User: The target is a putative minor capsid protein from Lacticaseibacillus.

Target sequence: MSVIQPDRAWLNDTVTVERFLGEGDYNKPTYDKAITLAPVRVDLTKDFSGVGANRTIVANATVFLFAAYTAGYPDAIDDSWLQARLTFNDHQYKVVDWSSHEEPDSSAPFSIELKVI

Starting nanobody, numbered sequentially: QVKLEESGGGLVQAGRSLRLSCAASEHISRNYIMGWFRQAPGKERESVAVIFLGDGGTSYADSVKGRFTISRDNAKKTLYLQMNSLKPEDTAVYYCAAIRMLTMRVDSWGQGTQVTVSS

In silico complex, binder last:
């Protein structure tokens, strides 16, 4: 199966991500130090679940990281990334889902998808 | 598997235009990239132009910027490449591809259409 290497020119966005550490005494969220992820690709198209009048928004945007290019690419991604605060173009989003893929032949990291709301 | 069929290639004089079409057998989802690639004799296949089906963003090889335009007609499930101001260096077999964005794996290639640009 053919694999195309992503062209660096396809990635032109920068985001920052702050890992969620929990809520304080007044239900205020607390976050870890911001990590800059660049370059990435941000797709602002909304993602929906369900059909017709019962559709719900499951993501307001999707962020694609590529291990070959993205500075700050995480060593591991897991559910500790849920509820992270993601900032893009001065708008804040919350990470609600993730997925990751490895290179087919080596198990090396290839890409991460973050869905944000 | 989606099937892709290219058309519109041919022999054309330098400075003239051609429009390539790529018809898809079924709808291709927003998490794909569609693109035109080309392979000249003795060279490796190279990216020419891509369109991201999610947000409609495009990207072009430097050698074709300002001369080529990629577009898509979702109702007709057809990808287009408008090639203006053609040069002999544009001579190649042109391929249409559907690529999964997250993995960069090509789900489908077309069979290719020859473009030959004469001086």
């Amino acid at each position: 199966m053919s694999v195309i290497q992503p062209d660096r020119a396809w990635l032109n966005d920068t985001v920052t991500v702050e890992r969620f550490l929990g809520e304080g005494d007044y239900n205020k969220p607390t976050y870890d130090k911001a990590i800059t992820l660049a370059p990435v690709r941000v797709d602002l198209t909304k993602d929906f679940s369900g059909v017709g009048a019962n559709r719900t928004i499951v993501a307001n945007a999707t962020v694609f990281l590529f291990a070959a290019y993205t500075a700050g690419y995480p060593d591991a991604i897991d559910d500790s990334w849920l509820q992270a605060r993601l900032t893009f173009n001065d708008h804040q989003y919350k990470v609600v889902d993730w997925s990751s893929h490895e290179e087919p032949d080596s198990s090396a990291p290839f890409s991460i998808e973050l869905k944000v709301i | 598997q989606v099937k892709l069929e290219e058309s519109g290639g041919g022999l054309v004089q330098a400075g003239r235009s051609l429009r390539l079409s790529c018809a898809a057998s079924e709808h291709i989802s927003r998490n794909y990239i569609m693109g035109w690639f080309r392979q000249a004799p003795g060279k490796e296949r190279e990216s020419v132009a891509v369109i991201f089906l999610g947000d409609g963003g495009t990207s072009y090889a430097d050698s074709v910027k300002g001369r080529f335009t990629i577009s898509r007609d979702n109702a007709k499930k057809t990808l287009y490449l408008q090639m203006n101001s053609l040069k002999p260096e544009d001579t190649a077999v042109y391929y249409c591809a559907a690529i999964r964005m997250l993995t960069m794996r090509v789900d489908s290639w077309g069979q290719g259409t020859q473009v030959t640009v004469s001086s």

Reply: All structures and binding outcomes here come from computation, not measurement.

User: What does F52->L + L102->P do to the nanobody?

Reply: Predicted binding is unchanged, so neither swap is kept. In CDR2, leucine still meets target W10 but loses R41. In CDR3, proline preserves the hydrogen bond to target S111 and adds contact with F64 and H101. Hydrogen bonds to target T45 disappear, so gains and losses may cancel.

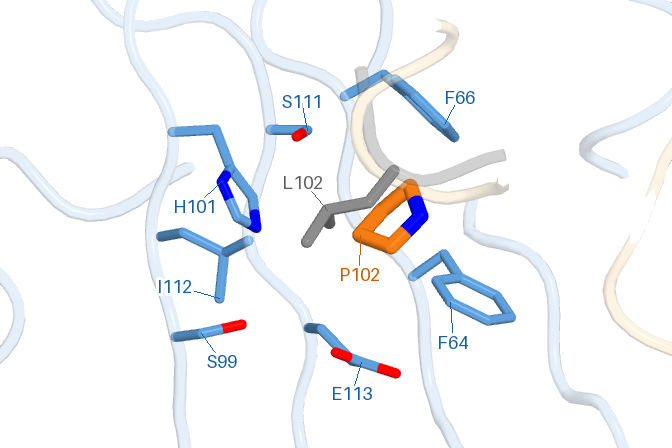
L102->P near target F64, H101 and S111, with the old side chain gray, the new one orange and target residues blue. These views use one predicted model apiece and draw its polar contacts as dashes; the text follows the consensus of the predictions, so the two can differ.

User: And G57->D + M101->F?

Reply: This variant is predicted to weaken binding. Binder G57 grazes target R41, while M101 rests against R41 and F64. A rigid ring may fit worse than flexible methionine, but the new pose is too uncertain to tell.

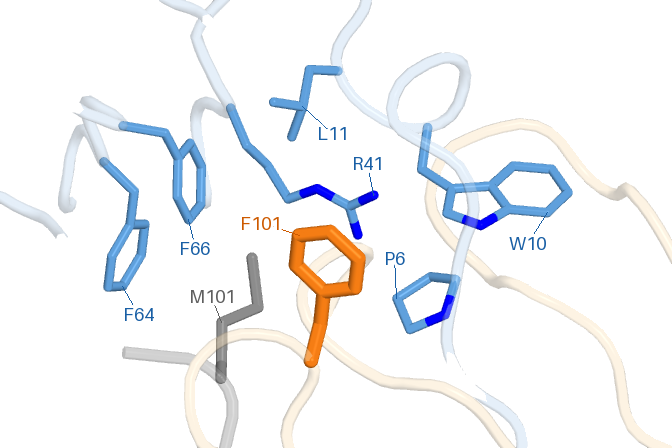
M101->F near target R41 and F64.

User: What about D55->T + S59->K in CDR2?

Reply: Predicted binding is reduced, with no reliable pose. Threonine cannot form the salt bridge from binder D55 to target R41, and lysine puts a long, charged chain where serine skims target A9 and W10. Either could be responsible.

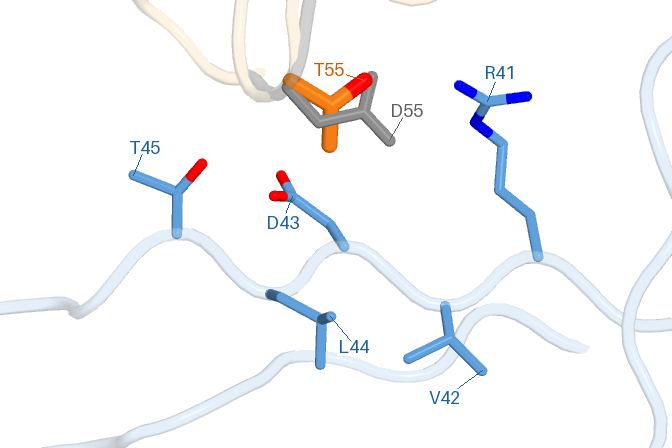
D55->T near target R41 and D43, overlaid on the earlier pose.

User: How does G57->Y + M104->F fare?

Reply: It is predicted to weaken binding. Binder M104 nestles among target I4, P6, W10, F66 and F110. That hydrophobic pocket may suit a flexible chain better than a ring, though the pose is uncertain and tyrosine could also contribute.

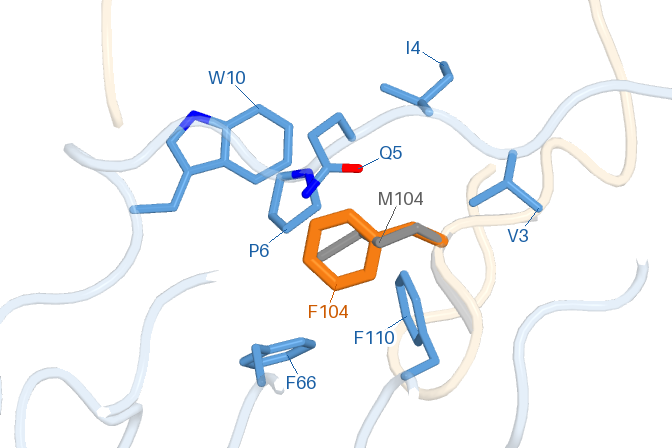
M104->F among target I4, P6, W10, F66 and F110.

User: And D55->N + L102->F?

Reply: Predicted binding is about the same, although the pose shifts. Binder N55 trades the salt bridge with target R41 for a hydrogen bond to D7. Binder F102 keeps the bond to target S111 and reaches P6, W10, R41, F64 and F66. The starting design stays.

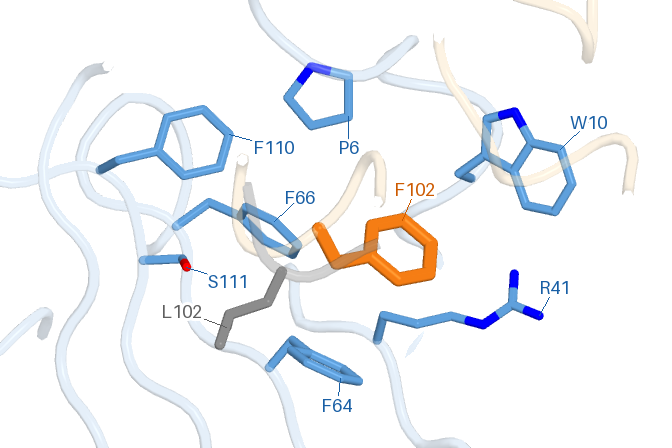
L102->F near target W10, F64 and F66.

User: What happens with G54->Y + R105->K?

Reply: Predicted binding is reduced, and the pose is unresolved. Binder G54 makes a backbone hydrogen bond to target T45, where a ring might crowd the loop. Lysine retains the positive charge of R105, which lies against target M1.

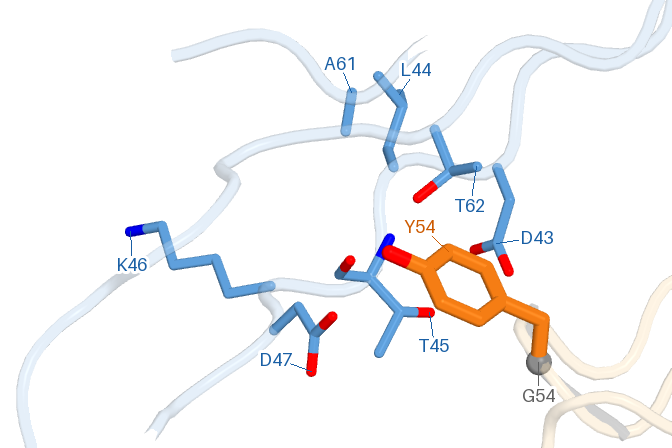
G54->Y near target T45, overlaid on the earlier pose.

User: How about I99->V + R105->E in CDR3?

Reply: Predicted binding is greatly improved, making this the best design so far. The smaller valine settles against target I4, which isoleucine only brushes. Glutamate contacts target M1 as arginine does, and its negative charge may suit the nearby amino terminus. Neither swap can be credited alone.

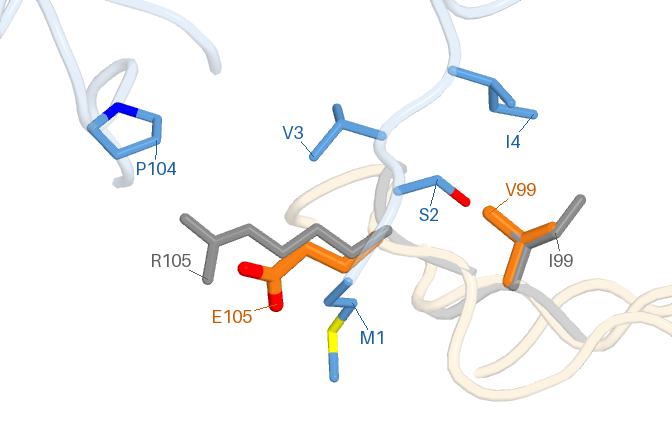
I99->V + R105->E near target M1, S2 and I4.

User: Building on that, what does S59->K + D107->R do?

Reply: It is predicted to weaken binding sharply, leaving no dependable pose. Binder S59 only skims target A9 and W10, and D107 skims M1. Both variants with K59 fare poorly, so added positive charge may be unwelcome, though that swap never appears alone.

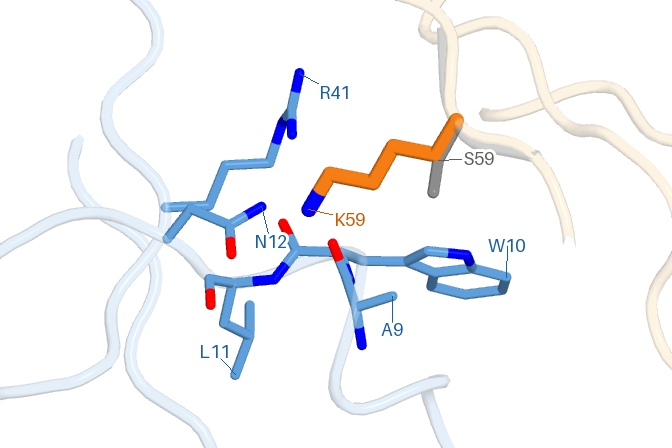
S59->K near target A9 and W10, overlaid on the earlier pose.

User: And R30->Y + F52->D?

Reply: Predicted binding is greatly reduced. In CDR1, R30 touches target T45 and forms a salt bridge with D47, while binder F52 covers target W10 and R41. The new pose is unreliable, but placing a charge against tryptophan's hydrophobic face is plausibly costly.

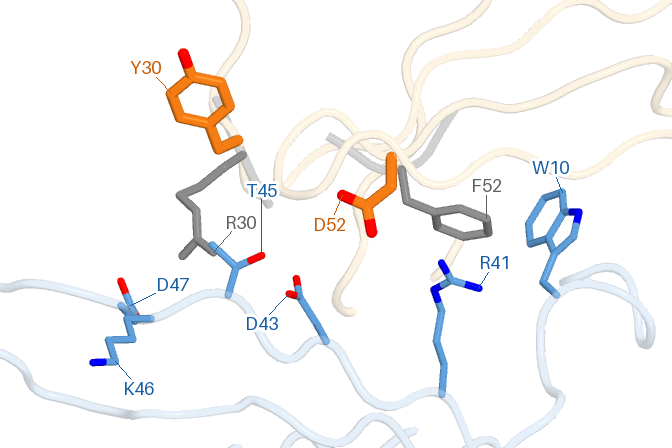
R30->Y + F52->D near target W10, R41 and D47, overlaid on the earlier pose.

User: What about R30->N + I33->L in CDR1?

Reply: This pair is predicted to strengthen binding and joins V99 and E105 in the best design so far. Asparagine has no lasting target contact, so the salt bridge to target D47 appears dispensable. Leucine meets target W10, as isoleucine does. These contacts do not explain the gain.

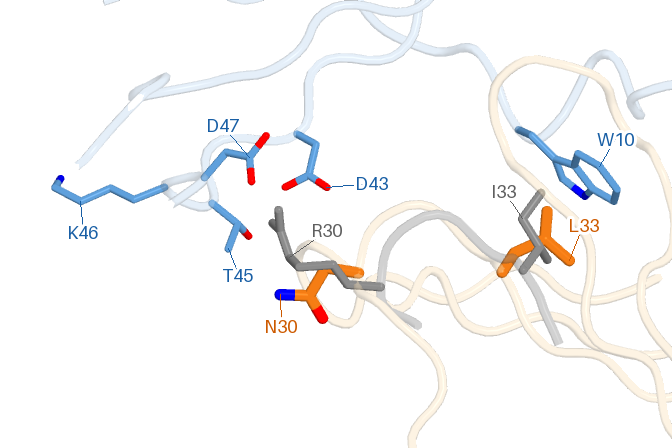
R30->N + I33->L near target W10, T45 and D47.

User: From there, how does L33->F + F52->Y do?

Reply: Predicted binding is much reduced, and no clear pose emerges. Both original side chains lean on target W10, so enlarging them together may overcrowd it.

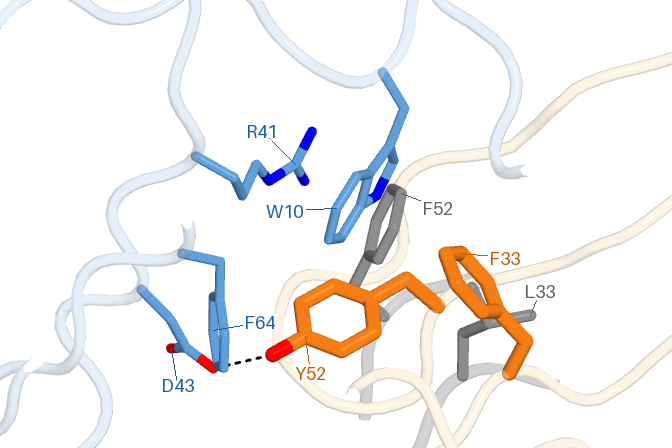
L33->F + F52->Y near target W10 and R41.

User: And F52->L + D107->N?

Reply: The variant is predicted to weaken binding. Leucine still reaches target W10 and R41, but asparagine loses the faint contact with target M1. Binder G54 also loses its hydrogen bond to target T45, which a new bond from binder S59 to target D7 apparently does not offset.

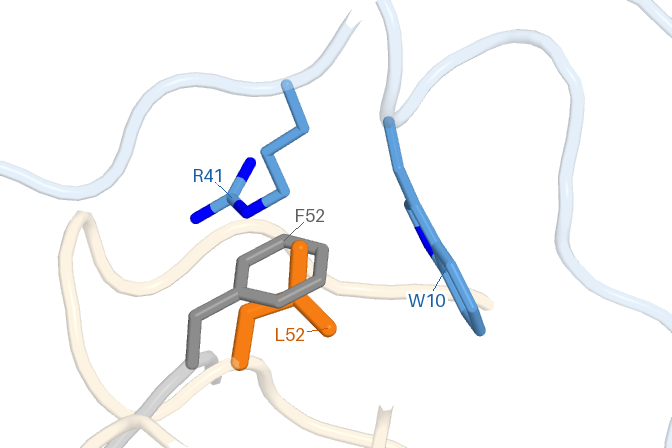
F52->L beside target W10 and R41.

User: What does L33->Y + V106->I give?

Reply: A large reduction in predicted binding, with an uncertain pose. Binder V106 pairs its backbone with target S2, and isoleucine adds bulk there. Position 33 again receives a ring beside target W10, suggesting limited room, though neither swap is isolated.

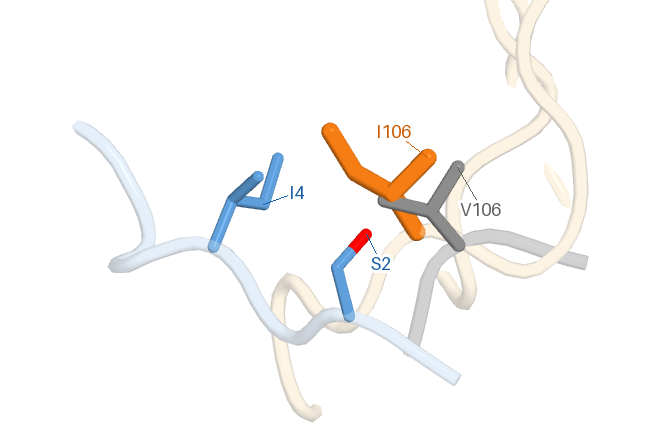
V106->I near target S2 and I4, overlaid on the earlier pose.

User: How about L102->I + T103->N?

Reply: Predicted binding is greatly reduced. Isoleucine keeps the hydrogen bond to target S111 and contact with E113, but trades I112 for H101. Asparagine touches target H101, as threonine does. Such modest contact changes do not account for so large a drop.

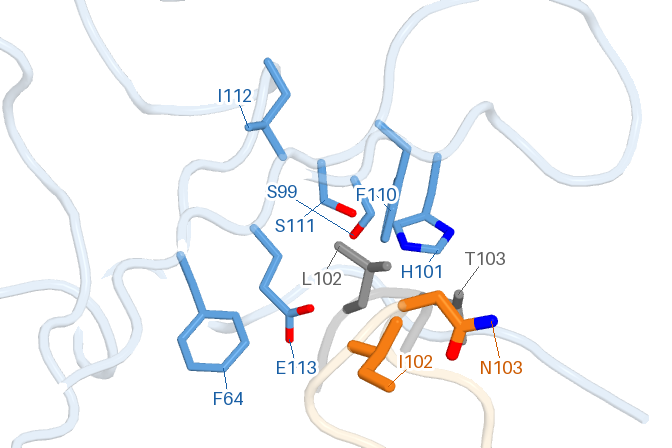
L102->I + T103->N near target H101, S111 and E113.

User: And E105->T + V106->Y?

Reply: These swaps are predicted to weaken binding severely. Threonine loses target M1. Tyrosine reaches target M1 and I4 but gives up the backbone pairing with S2, and binder W109 loses its hydrogen bond to S2 too. This suggests that side-chain contact poorly replaces those bonds.

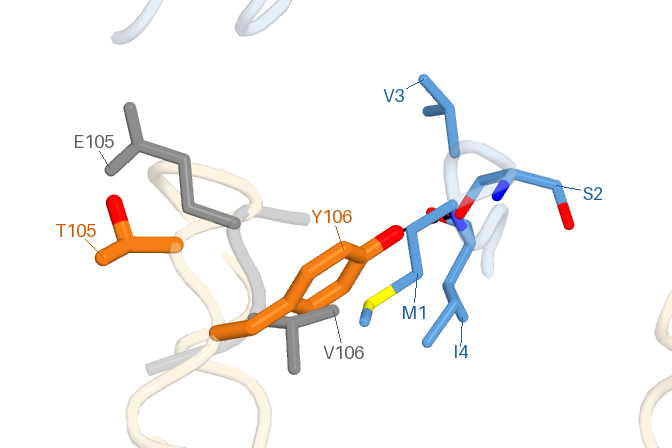
E105->T + V106->Y near target M1, S2 and I4, with the old binder overlaid on the new pose.

User: What happens with V99->I + L102->Y?

Reply: Predicted binding is far weaker, and the pose is unclear. Isoleucine reverses the earlier swap beside target I4, while tyrosine replaces a leucine lying along target S111, I112 and E113. Phenylalanine is tolerated at 102 in an earlier variant, so ring size alone is an unlikely explanation.

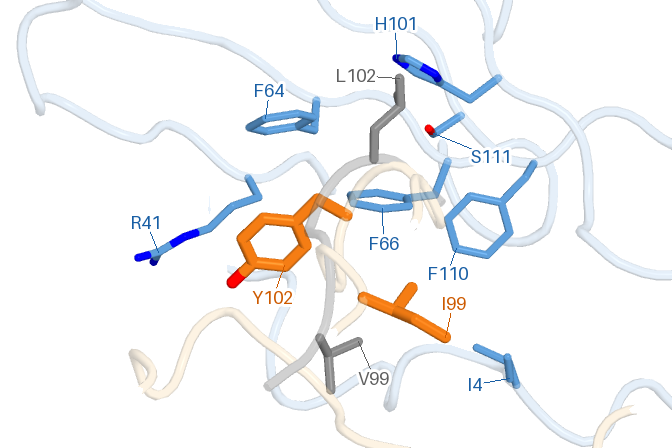
V99->I + L102->Y near target I4, F64 and S111.

User: And F52->L + G57->Y?

Reply: Predicted binding is reduced. Leucine retains target W10 and R41, and tyrosine contacts both while hydrogen bonding to the backbone of target A9. Binder V50 loses W10, however, so the new ring may displace existing packing.

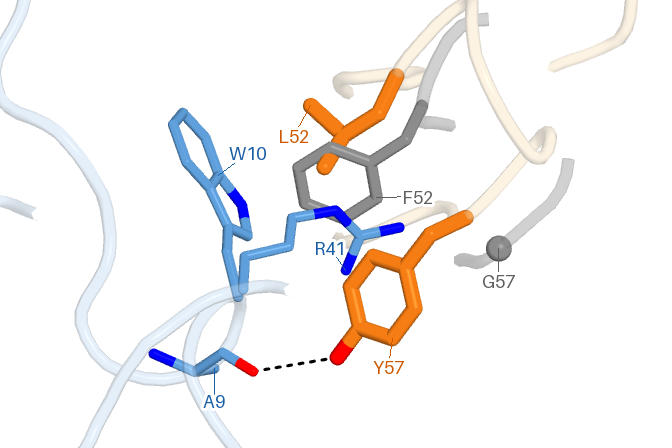
F52->L + G57->Y near target A9, W10 and R41.

User: Which design is best overall, and what does this target want?

Reply: The best carries R30->N + I33->L + I99->V + R105->E. It has a confidently modelled interface and far stronger predicted binding than the start.

Final sequence: QVKLEESGGGLVQAGRSLRLSCAASEHISNNYLMGWFRQAPGKERESVAVIFLGDGGTSYADSVKGRFTISRDNAKKTLYLQMNSLKPEDTAVYYCAAVRMLTMEVDSWGQGTQVTVSS

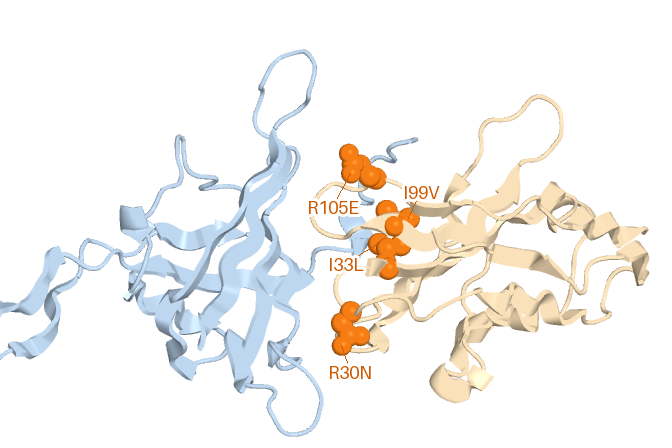
The final complex, with the target pale blue, the binder pale orange and changed side chains as orange spheres.

The predictions favor a CDR3 that follows the target's amino-terminal stretch, with binder M104 and V106 pairing their backbones with target I4 and S2. They favor flexible, hydrophobic M104 in the pocket by target W10, F66 and F110, small V99 against target I4, and acidic E105 beside target M1. Binder M101, L102 and T103 cover the neighboring strands at target F64, S111 and H101.

Around target W10, they favor moderately sized hydrophobic groups: binder L33, V50 and F52. Binder G54 bonds to target T45 and D55 pairs with target R41, while position 30 needs no salt bridge.

Swaps to avoid, according to the predictions, include rings at binder positions 33, 54, 57, 101 and 104, polar groups at 52, added positive charge at 59 or 107, and extra bulk at 106. Because every variant pairs swaps, these single-position preferences remain inferences.